# Side-chain swaps in an antibody Fv against an Imm53 family immunity protein

The target is an Imm53 family immunity protein from Pseudonocardiaceae: MSGGELNPLQFLQGWYRDQCNEDWEHEFGIRMETLDNPGWHVVVDVVDTDLEGKKFERRWSEADESRWIWAAADGESYDLTCDPLSLEKGLEWFREFAEGAAYSPPMQREK

The starting Fv pairs a heavy and a light variable domain: VH: QITLKESGPTLVKPTQTLTLTCTVSGFSIADIMMHWIRQPPGKALEWLGVIGLLGTKLYNAAFMSRLTITKDNSKNQVVLTMNNMDPVDTATYYCARDFDDLHALDYWGQGTLVTVSS VL: DIQMTQSPSSLSASVGDRVTITCKASQDVDYYVAWYQQKPGKAPKLLIYDASNRYTGVPDRFSGSGYGTDFTFTISSLQPEDIATYFCQQDFRPFLTFGQGTKLEIK

The two are predicted to dock like this:
Amino acid sequence: MSGGELNPLQFLQGWYRDQCNEDWEHEFGIRMETLDNPGWHVVVDVVDTDLEGKKFERRWSEADESRWIWAAADGESYDLTCDPLSLEKGLEWFREFAEGAAYSPPMQREK
Amino acid sequence: QITLKESGPTLVKPTQTLTLTCTVSGFSIADIMMHWIRQPPGKALEWLGVIGLLGTKLYNAAFMSRLTITKDNSKNQVVLTMNNMDPVDTATYYCARDFDDLHALDYWGQGTLVTVSS
Amino acid sequence: DIQMTQSPSSLSASVGDRVTITCKASQDVDYYVAWYQQKPGKAPKLLIYDASNRYTGVPDRFSGSGYGTDFTFTISSLQPEDIATYFCQQDFRPFLTFGQGTKLEIK
Repeated sequence: MSGGELNPLQFLQGWYRDQCNEDWEHEFGIRMETLDNPGWHVVVDVVDTDLEGKKFERRWSEADESRWIWAAADGESYDLTCDPLSLEKGLEWFREFAEGAAYSPPMQREK
Repeated sequence: QITLKESGPTLVKPTQTLTLTCTVSGFSIADIMMHWIRQPPGKALEWLGVIGLLGTKLYNAAFMSRLTITKDNSKNQVVLTMNNMDPVDTATYYCARDFDDLHALDYWGQGTLVTVSS
Repeated sequence: DIQMTQSPSSLSASVGDRVTITCKASQDVDYYVAWYQQKPGKAPKLLIYDASNRYTGVPDRFSGSGYGTDFTFTISSLQPEDIATYFCQQDFRPFLTFGQGTKLEIK
């Protein structure tokens, strides 16, 4: 399949597999959990990957009254929080982050 | 000149519903996220929730079963509604603005005392 | 939720003293920490944002530093009008949390 046609979960799976080298996966990884203010929280470690040092300033996106994504990258991890139904879109933001040379997600809550 | 002012002060009986209105001047709430925070006497600040530009609402999980935040852009007003008030909800309630470029709450209202007495 | 833990909970110092307050985050919050001053009977006022930037009009005796989980707020030369409670706050994740506060008094 050409790049950009994988769904975001398939992308994440392939990306994780590609980091595994019998060393990285023993110290780093991906954590995904649900929140009691309902939503998702996803952390992707990027230390010792080609994404290390890649940053963007914390951003919040609103699509409507109930759909939101909150994400940041500090060079050591990609940190995503979102409403219960926006996990796929949030993982799409990770794919865009991973595939871009210098990525900044759109400011969705700006004027 | 930026001004945020909470309605009140308010005396509420247990089980009643609290309604507070934050009236804003000097900027449009259509362009700014607005928060509610409370502070019980002598205690720490507790974040209650936020309403975003498009009306997205995020609430502190401890309160979300009885908390509603709404806004009226035409009146430049943000409204907090909290059901089933209890004496432990006695606090000063603040509205505050969140100018995202600062990642902080740069303007606060003066606060309004809400007393819940049995 | 990310917890913000302040130390000390209260502090007495003399005019002219250097005062230091710390805040520890339970998880990495990058530099997204703000510091507020709350004088008795008043609303909080923003002093420092993004760990180290002074907000407009804040005297330069107030400063902040830190990254990740460990943050420091400093008053370089304490003045009588600095009697207040000081709070840290993280803005890295959507569910904002405040430190429990540090009450500062003059000896």

The site centres on target strands carrying Trp60, Trp68 and Trp70, along with charged residues such as Glu62 and Asp79. Target loops add Asn37, Arg58, Glu65 and Arg109. Numbering is sequential along each chain and follows no antibody scheme. All structures and binding effects are computed, not measured.

## Trial 1: heavy p.His103Asn

The heavy p.His103Asn variant is predicted to bind about as well as the starting design. In CDR-H3, histidine rests against target Glu57 and Arg58. Asparagine gives up the glutamate but adds a hydrogen bond to the arginine, apparently an even trade. Histidine stays.

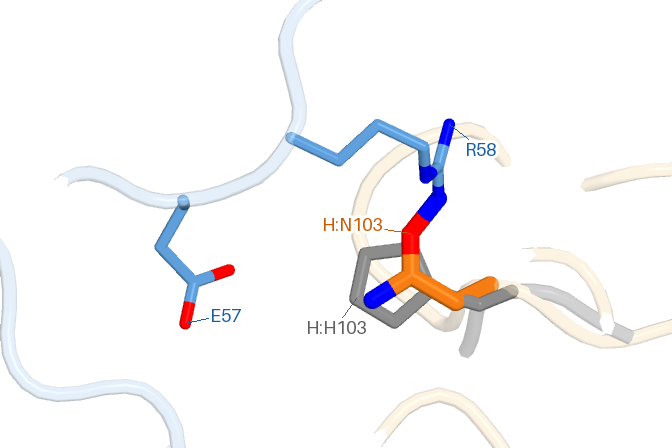
Heavy p.His103Asn, with the old side chain gray, the new one orange, and target Glu57 and Arg58 blue. Only one of the repeated predictions is pictured each time, with dashes for its possible hydrogen bonds; the text goes by what most predictions agree on, which may be fewer bonds.

## Trial 2: heavy p.Leu54Arg

The heavy p.Leu54Arg variant is expected to bind about as avidly as the start. Both CDR-H2 residues touch target Glu62 and hydrogen-bond to it through their backbone. Arginine also reaches target Ala63, Asp64 and Glu65, but the extra contacts bring no evident benefit, and leucine remains.

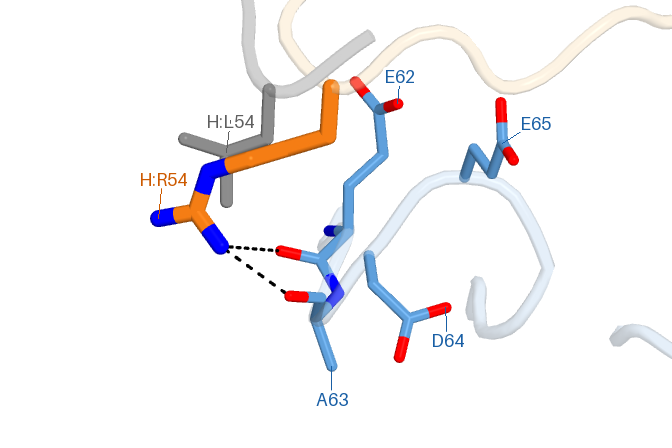
Heavy p.Leu54Arg beside target Glu62, Ala63, Asp64 and Glu65.

## Trial 3: light p.Phe95Leu

In this binder, light p.Phe95Leu sharply reduces predicted binding. The CDR-L3 phenylalanine lies against target Leu35, Asn37 and Trp68, whereas the leucine variant cannot be placed reliably on the target. Hydrophobicity alone seems insufficient without the broad ring, which is kept.

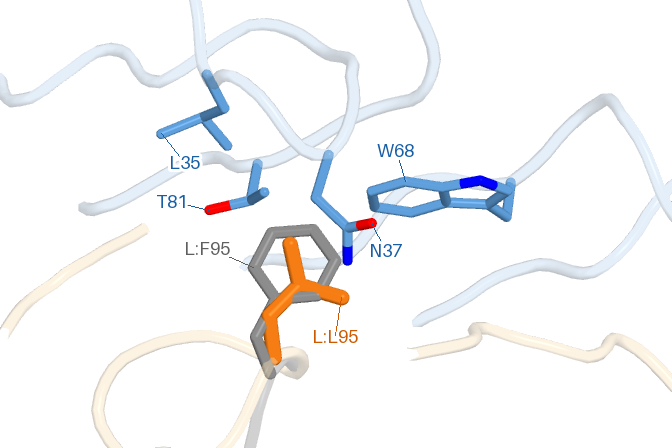
Light p.Phe95Leu with target Leu35, Asn37, Trp68 and Thr81.

## Trial 4: light p.Phe92Val

If we introduce light p.Phe92Val, we can expect much looser binding. This CDR-L3 phenylalanine covers target Ala72 and Asp79, while its backbone hydrogen-bonds to target Trp70. Valine yields no dependable complex, perhaps because it is too short to span that surface, and is dropped.

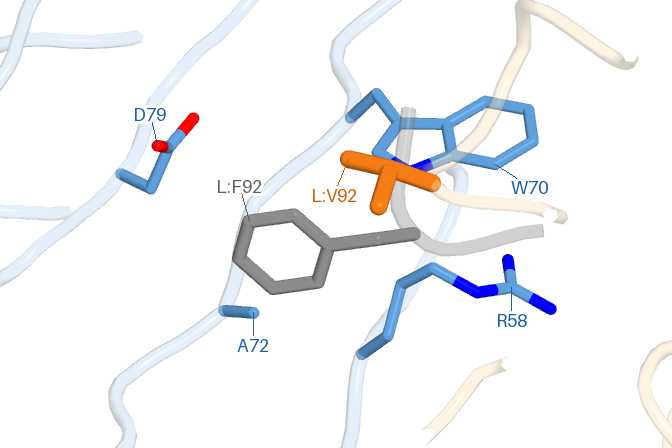
Light p.Phe92Val laid onto the earlier pose, with target Arg58, Trp70, Ala72 and Asp79.

## Trial 5: heavy p.Leu53Val

Heavy p.Leu53Val leaves the predicted hold on the target about as it was. Either CDR-H2 residue hydrogen-bonds to target Glu62 through the main chain, which may explain why shortening the side chain matters little. The starting design stands.

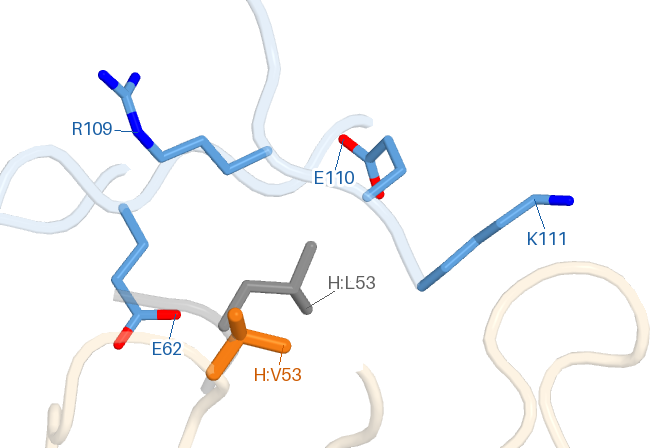
Heavy p.Leu53Val near target Glu62, Arg109, Glu110 and Lys111.

## Trial 6: light p.Asp91Ser

The light p.Asp91Ser variant should, by prediction, bind more tightly than the start. In CDR-L3, aspartate makes a salt bridge and a backbone hydrogen bond to target Arg58. Serine preserves the backbone bond and replaces the bridge with a hydrogen bond. Heavy Asp100 already pairs with that arginine, so a small neutral partner may satisfy it at a lower cost in shedding water. The swap is carried forward.

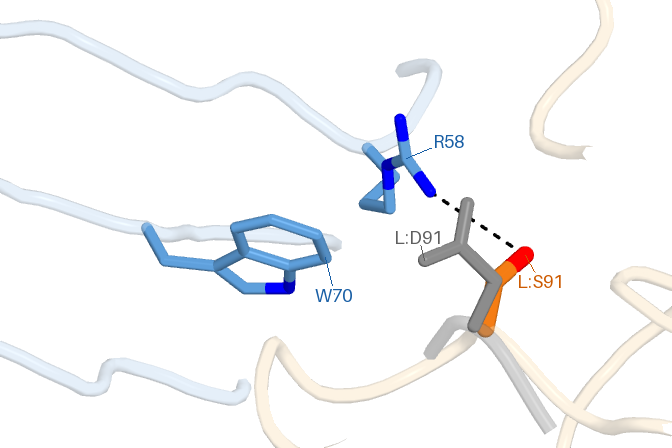
Light p.Asp91Ser with target Arg58 and Trp70.

## Trial 7: heavy p.Leu58Ser

The heavy p.Leu58Ser variant is predicted to bind far less avidly than the best design so far. The CDR-H2 leucine nestles against target Trp60 and Trp68. With serine, no convincing binding arrangement emerges, plausibly because those rings lose their nonpolar cover. Leucine is retained.

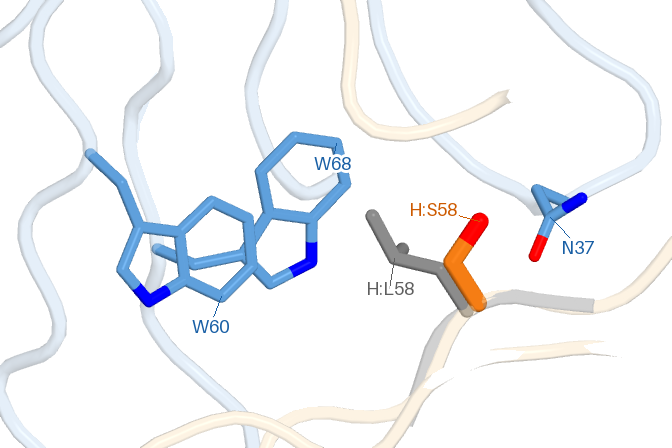
Heavy p.Leu58Ser laid onto the earlier pose, with target Asn37, Trp60 and Trp68.

## Trial 8: light p.Phe95His

Light p.Phe95His greatly reduces modelled binding. Phenylalanine now touches target Leu35, Asn37 and Thr81, while histidine leaves the complex uncertain and is set aside. Together with the leucine result, this suggests that the patch needs a side chain both aromatic and nonpolar.

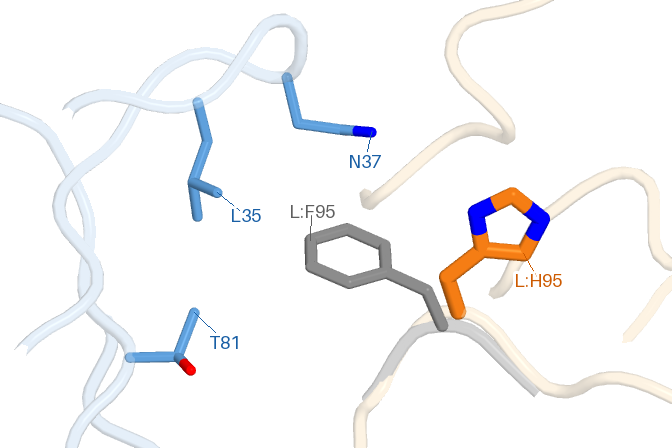
Light p.Phe95His laid onto the earlier pose, with target Leu35, Asn37 and Thr81.

## Trial 9: heavy p.Ile32Tyr

With heavy p.Ile32Tyr, we can expect tighter binding. Neither CDR-H1 residue touches the target consistently. Elsewhere, heavy Gly55 gains a backbone hydrogen bond to target Glu62, heavy Leu58 meets target Asn37, and light Arg93 loses its packing against target His41. The benefit may be indirect, as the contacts do not clearly explain it. Tyrosine joins light Ser91 in the best design so far.

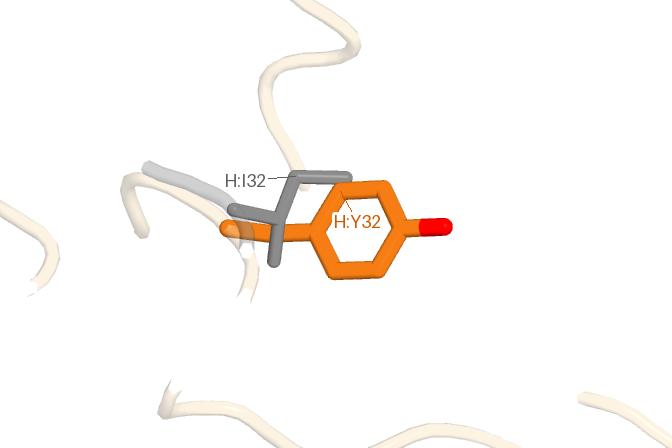
Heavy p.Ile32Tyr, with no target residue close enough to draw.

## Trial 10: light p.Tyr49Ala

Light p.Tyr49Ala leaves the computed hold looser than in the best design so far. This framework position has no lasting target contact with either residue. Among other shifts, target Arg58 loses its salt bridge to heavy Asp100 and a hydrogen bond to light Ser91, though it gains one to heavy His103. Tyrosine may brace the neighbouring loops, and it stays.

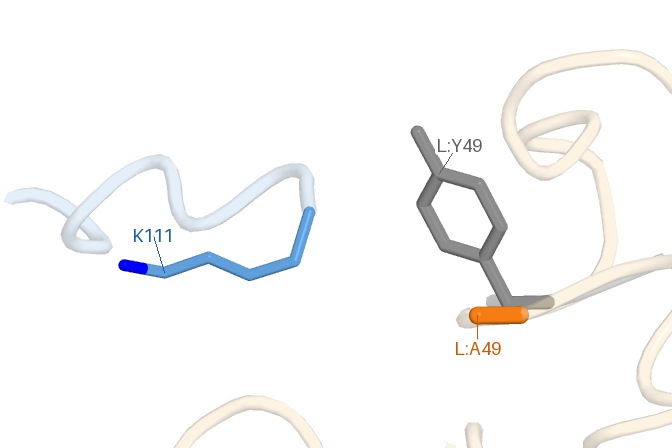
Light p.Tyr49Ala with target Lys111.

## Trial 11: light p.Asp28Glu

The light p.Asp28Glu variant is predicted to bind less tightly than the best design so far. Both CDR-L1 residues put negative charge near target Asp74 and Glu76. The longer glutamate might aggravate the repulsion, although its contacts are the same. Light Arg93 regains packing against target His41, but the swap is not kept.

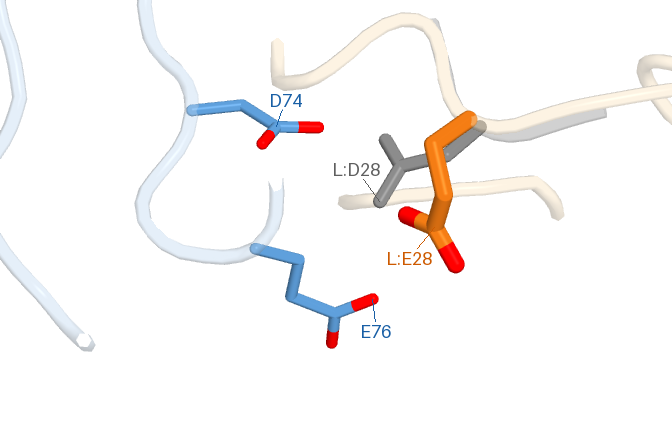
Light p.Asp28Glu near target Asp74 and Glu76.

## Trial 12: heavy p.Leu102Asp

The heavy p.Leu102Asp variant is expected to bind much less avidly than the best design so far. The CDR-H3 leucine has no persistent target partner, whereas aspartate forms a salt bridge with target Arg109 and a backbone hydrogen bond to target Arg58. Other contacts shift too, and heavy Asp100 loses its bridge to target Arg58. Another acid may unsettle an already acidic loop. Leucine remains.

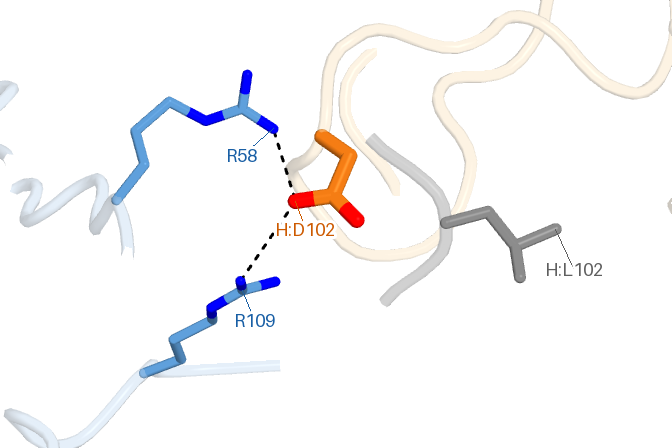
Heavy p.Leu102Asp with target Arg58 and Arg109, the old binder laid onto the new pose.

## Trial 13: heavy p.Tyr59Phe

In this binder, heavy p.Tyr59Phe reduces predicted binding. The CDR-H2 backbone still hydrogen-bonds to target Asn37. CDR-H3 gains contacts, but salt bridges disappear between heavy Lys57 and target Glu65 and between heavy Asp100 and target Arg58. The hydroxyl may support the interface indirectly, and tyrosine is kept.

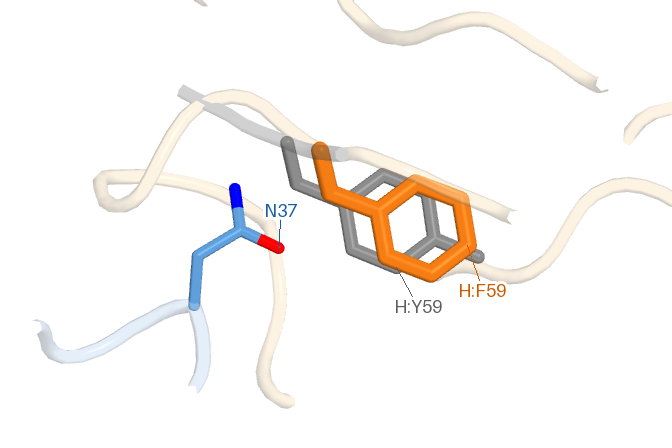
Heavy p.Tyr59Phe beside target Asn37.

## Trial 14: light p.Ser91Arg

If we introduce light p.Ser91Arg, the prediction is far looser binding. Serine hydrogen-bonds to target Arg58, while the arginine variant finds no reliable placement. A long, positive side chain probably crowds and repels a partner that both aspartate and serine can engage. Serine stays.

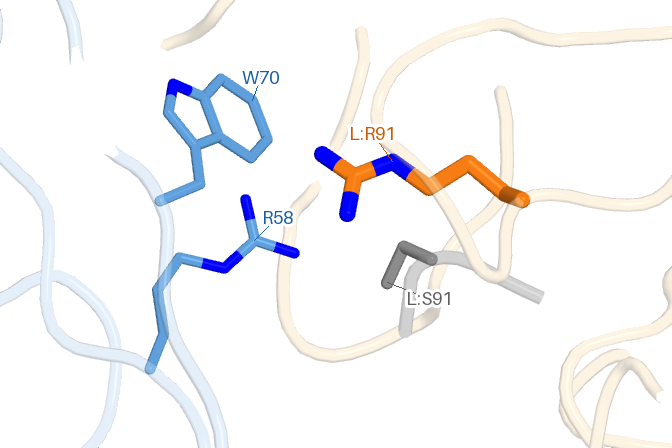
Light p.Ser91Arg with target Arg58 and Trp70.

## Trial 15: heavy p.Gly52Lys

Heavy p.Gly52Lys leaves the modelled hold much looser. This CDR-H2 glycine only grazes target Glu62. Lysine could in principle pair with that acid, yet it gives no trustworthy complex, perhaps because its charge would be buried beside the target's tryptophans. The swap is discarded.

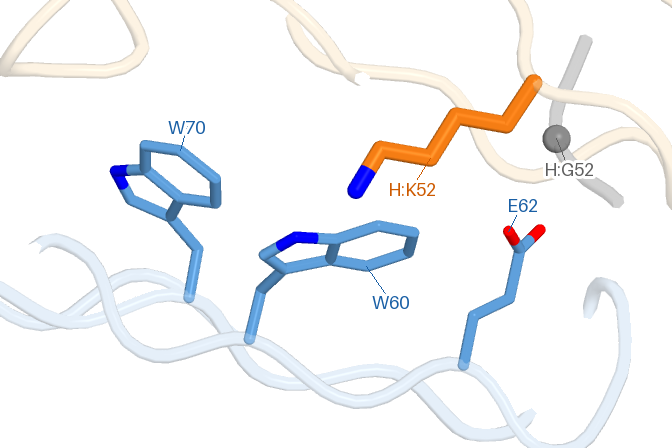
Heavy p.Gly52Lys with target Trp60, Glu62 and Trp70.

## Trial 16: heavy p.Gly52Glu

The heavy p.Gly52Glu variant is predicted to bind far less tightly than the best design so far. Where glycine brushes target Glu62, glutamate leaves the binding geometry unresolved. Repulsion may contribute, but lysine's similar result points to a cost for charge of either sign. Glutamate is not adopted.

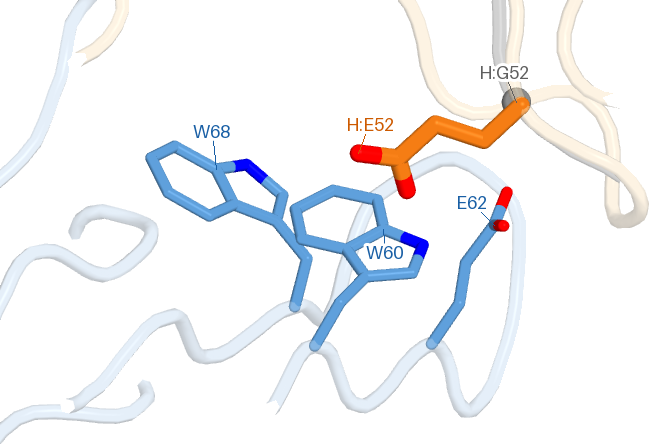
Heavy p.Gly52Glu laid onto the earlier pose, with target Trp60, Glu62 and Trp68.

## Trial 17: heavy p.Gly52Trp

The heavy p.Gly52Trp variant is expected to bind more avidly than the best design so far. Glycine scarcely reaches the target, whereas tryptophan fits against target Trp60, Glu62, Trp68 and Trp70. Heavy Leu53 and Asp100 also gain contact with target Trp60, while heavy Leu54, Thr56 and Leu58 each lose some packing. The position evidently has room, and an uncharged ring appears to suit its aromatic lining. The swap is kept.

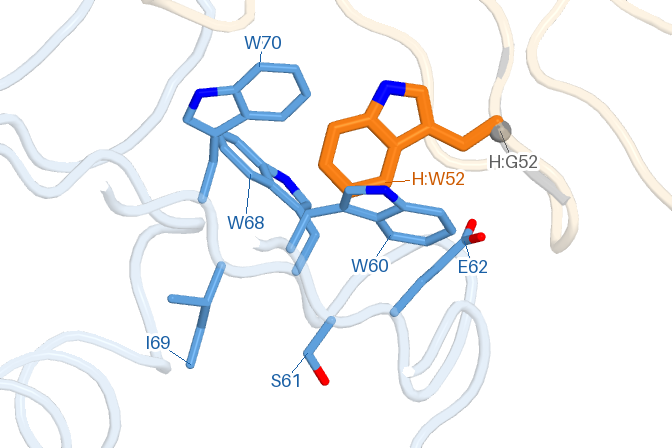
Heavy p.Gly52Trp among target Trp60, Glu62, Trp68 and Trp70.

## Trial 18: light p.Pro94Asp

Light p.Pro94Asp strongly reduces predicted binding. The CDR-L3 proline sits against target Trp70 and Thr81, while aspartate makes no stable contact. The Fv shifts, light Phe92 loses contacts with target Trp70 and Asp79, and heavy Asp100 loses packing against target Trp60. Proline probably supplies both loop shape and nonpolar surface, and it is retained.

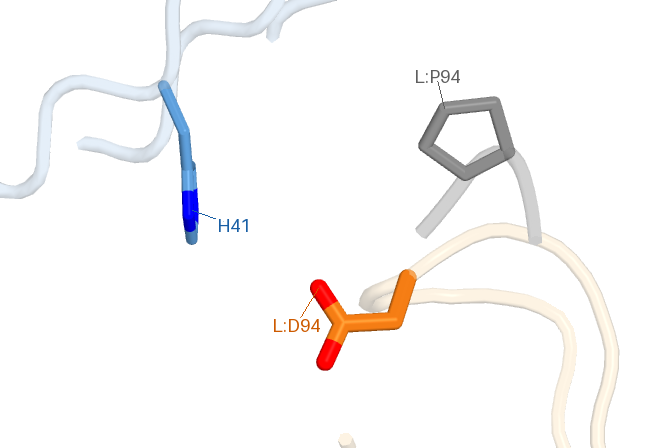
Light p.Pro94Asp with target His41, the old binder laid onto the new pose.

## Heavy p.Ile32Tyr + heavy p.Gly52Trp + light p.Asp91Ser

The best design overall carries these three swaps. Its interface is modelled with confidence, and it is predicted to bind far better than the start.

Its sequence is: VH: QITLKESGPTLVKPTQTLTLTCTVSGFSIADYMMHWIRQPPGKALEWLGVIWLLGTKLYNAAFMSRLTITKDNSKNQVVLTMNNMDPVDTATYYCARDFDDLHALDYWGQGTLVTVSS VL: DIQMTQSPSSLSASVGDRVTITCKASQDVDYYVAWYQQKPGKAPKLLIYDASNRYTGVPDRFSGSGYGTDFTFTISSLQPEDIATYFCQQSFRPFLTFGQGTKLEIK

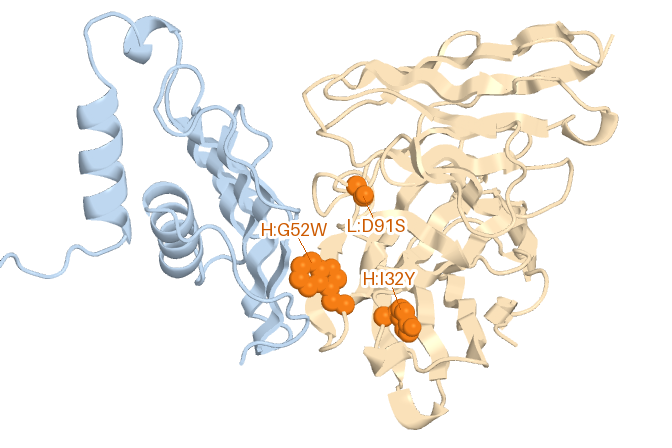
The final complex, with the target pale blue, the binder pale orange and the side chains that differ from the start as orange spheres.

## What the target wants from a binder

The predictions favor nonpolar cover for the target's tryptophans, supplied by heavy Trp52, heavy Leu58 and light Pro94, with light Phe92 and Phe95 covering adjoining patches. Target Arg58 is best served, among the variants tried, by small, neutral light Ser91 alongside heavy Asp100. Heavy positions 53 and 54 hold target Glu62 through the backbone and tolerate the swaps tested. Away from direct contact, the predictions prefer heavy Tyr32, heavy Leu102 and light Tyr49, as well as the hydroxyl of heavy Tyr59.

They disfavor charge at heavy 52, arginine at light 91, aspartate at heavy 102 or light 94, a longer acid at light 28, and smaller or more polar replacements at heavy 58, light 92 and light 95. Overall, they reward a close fit to the aromatic surface more reliably than an added salt bridge.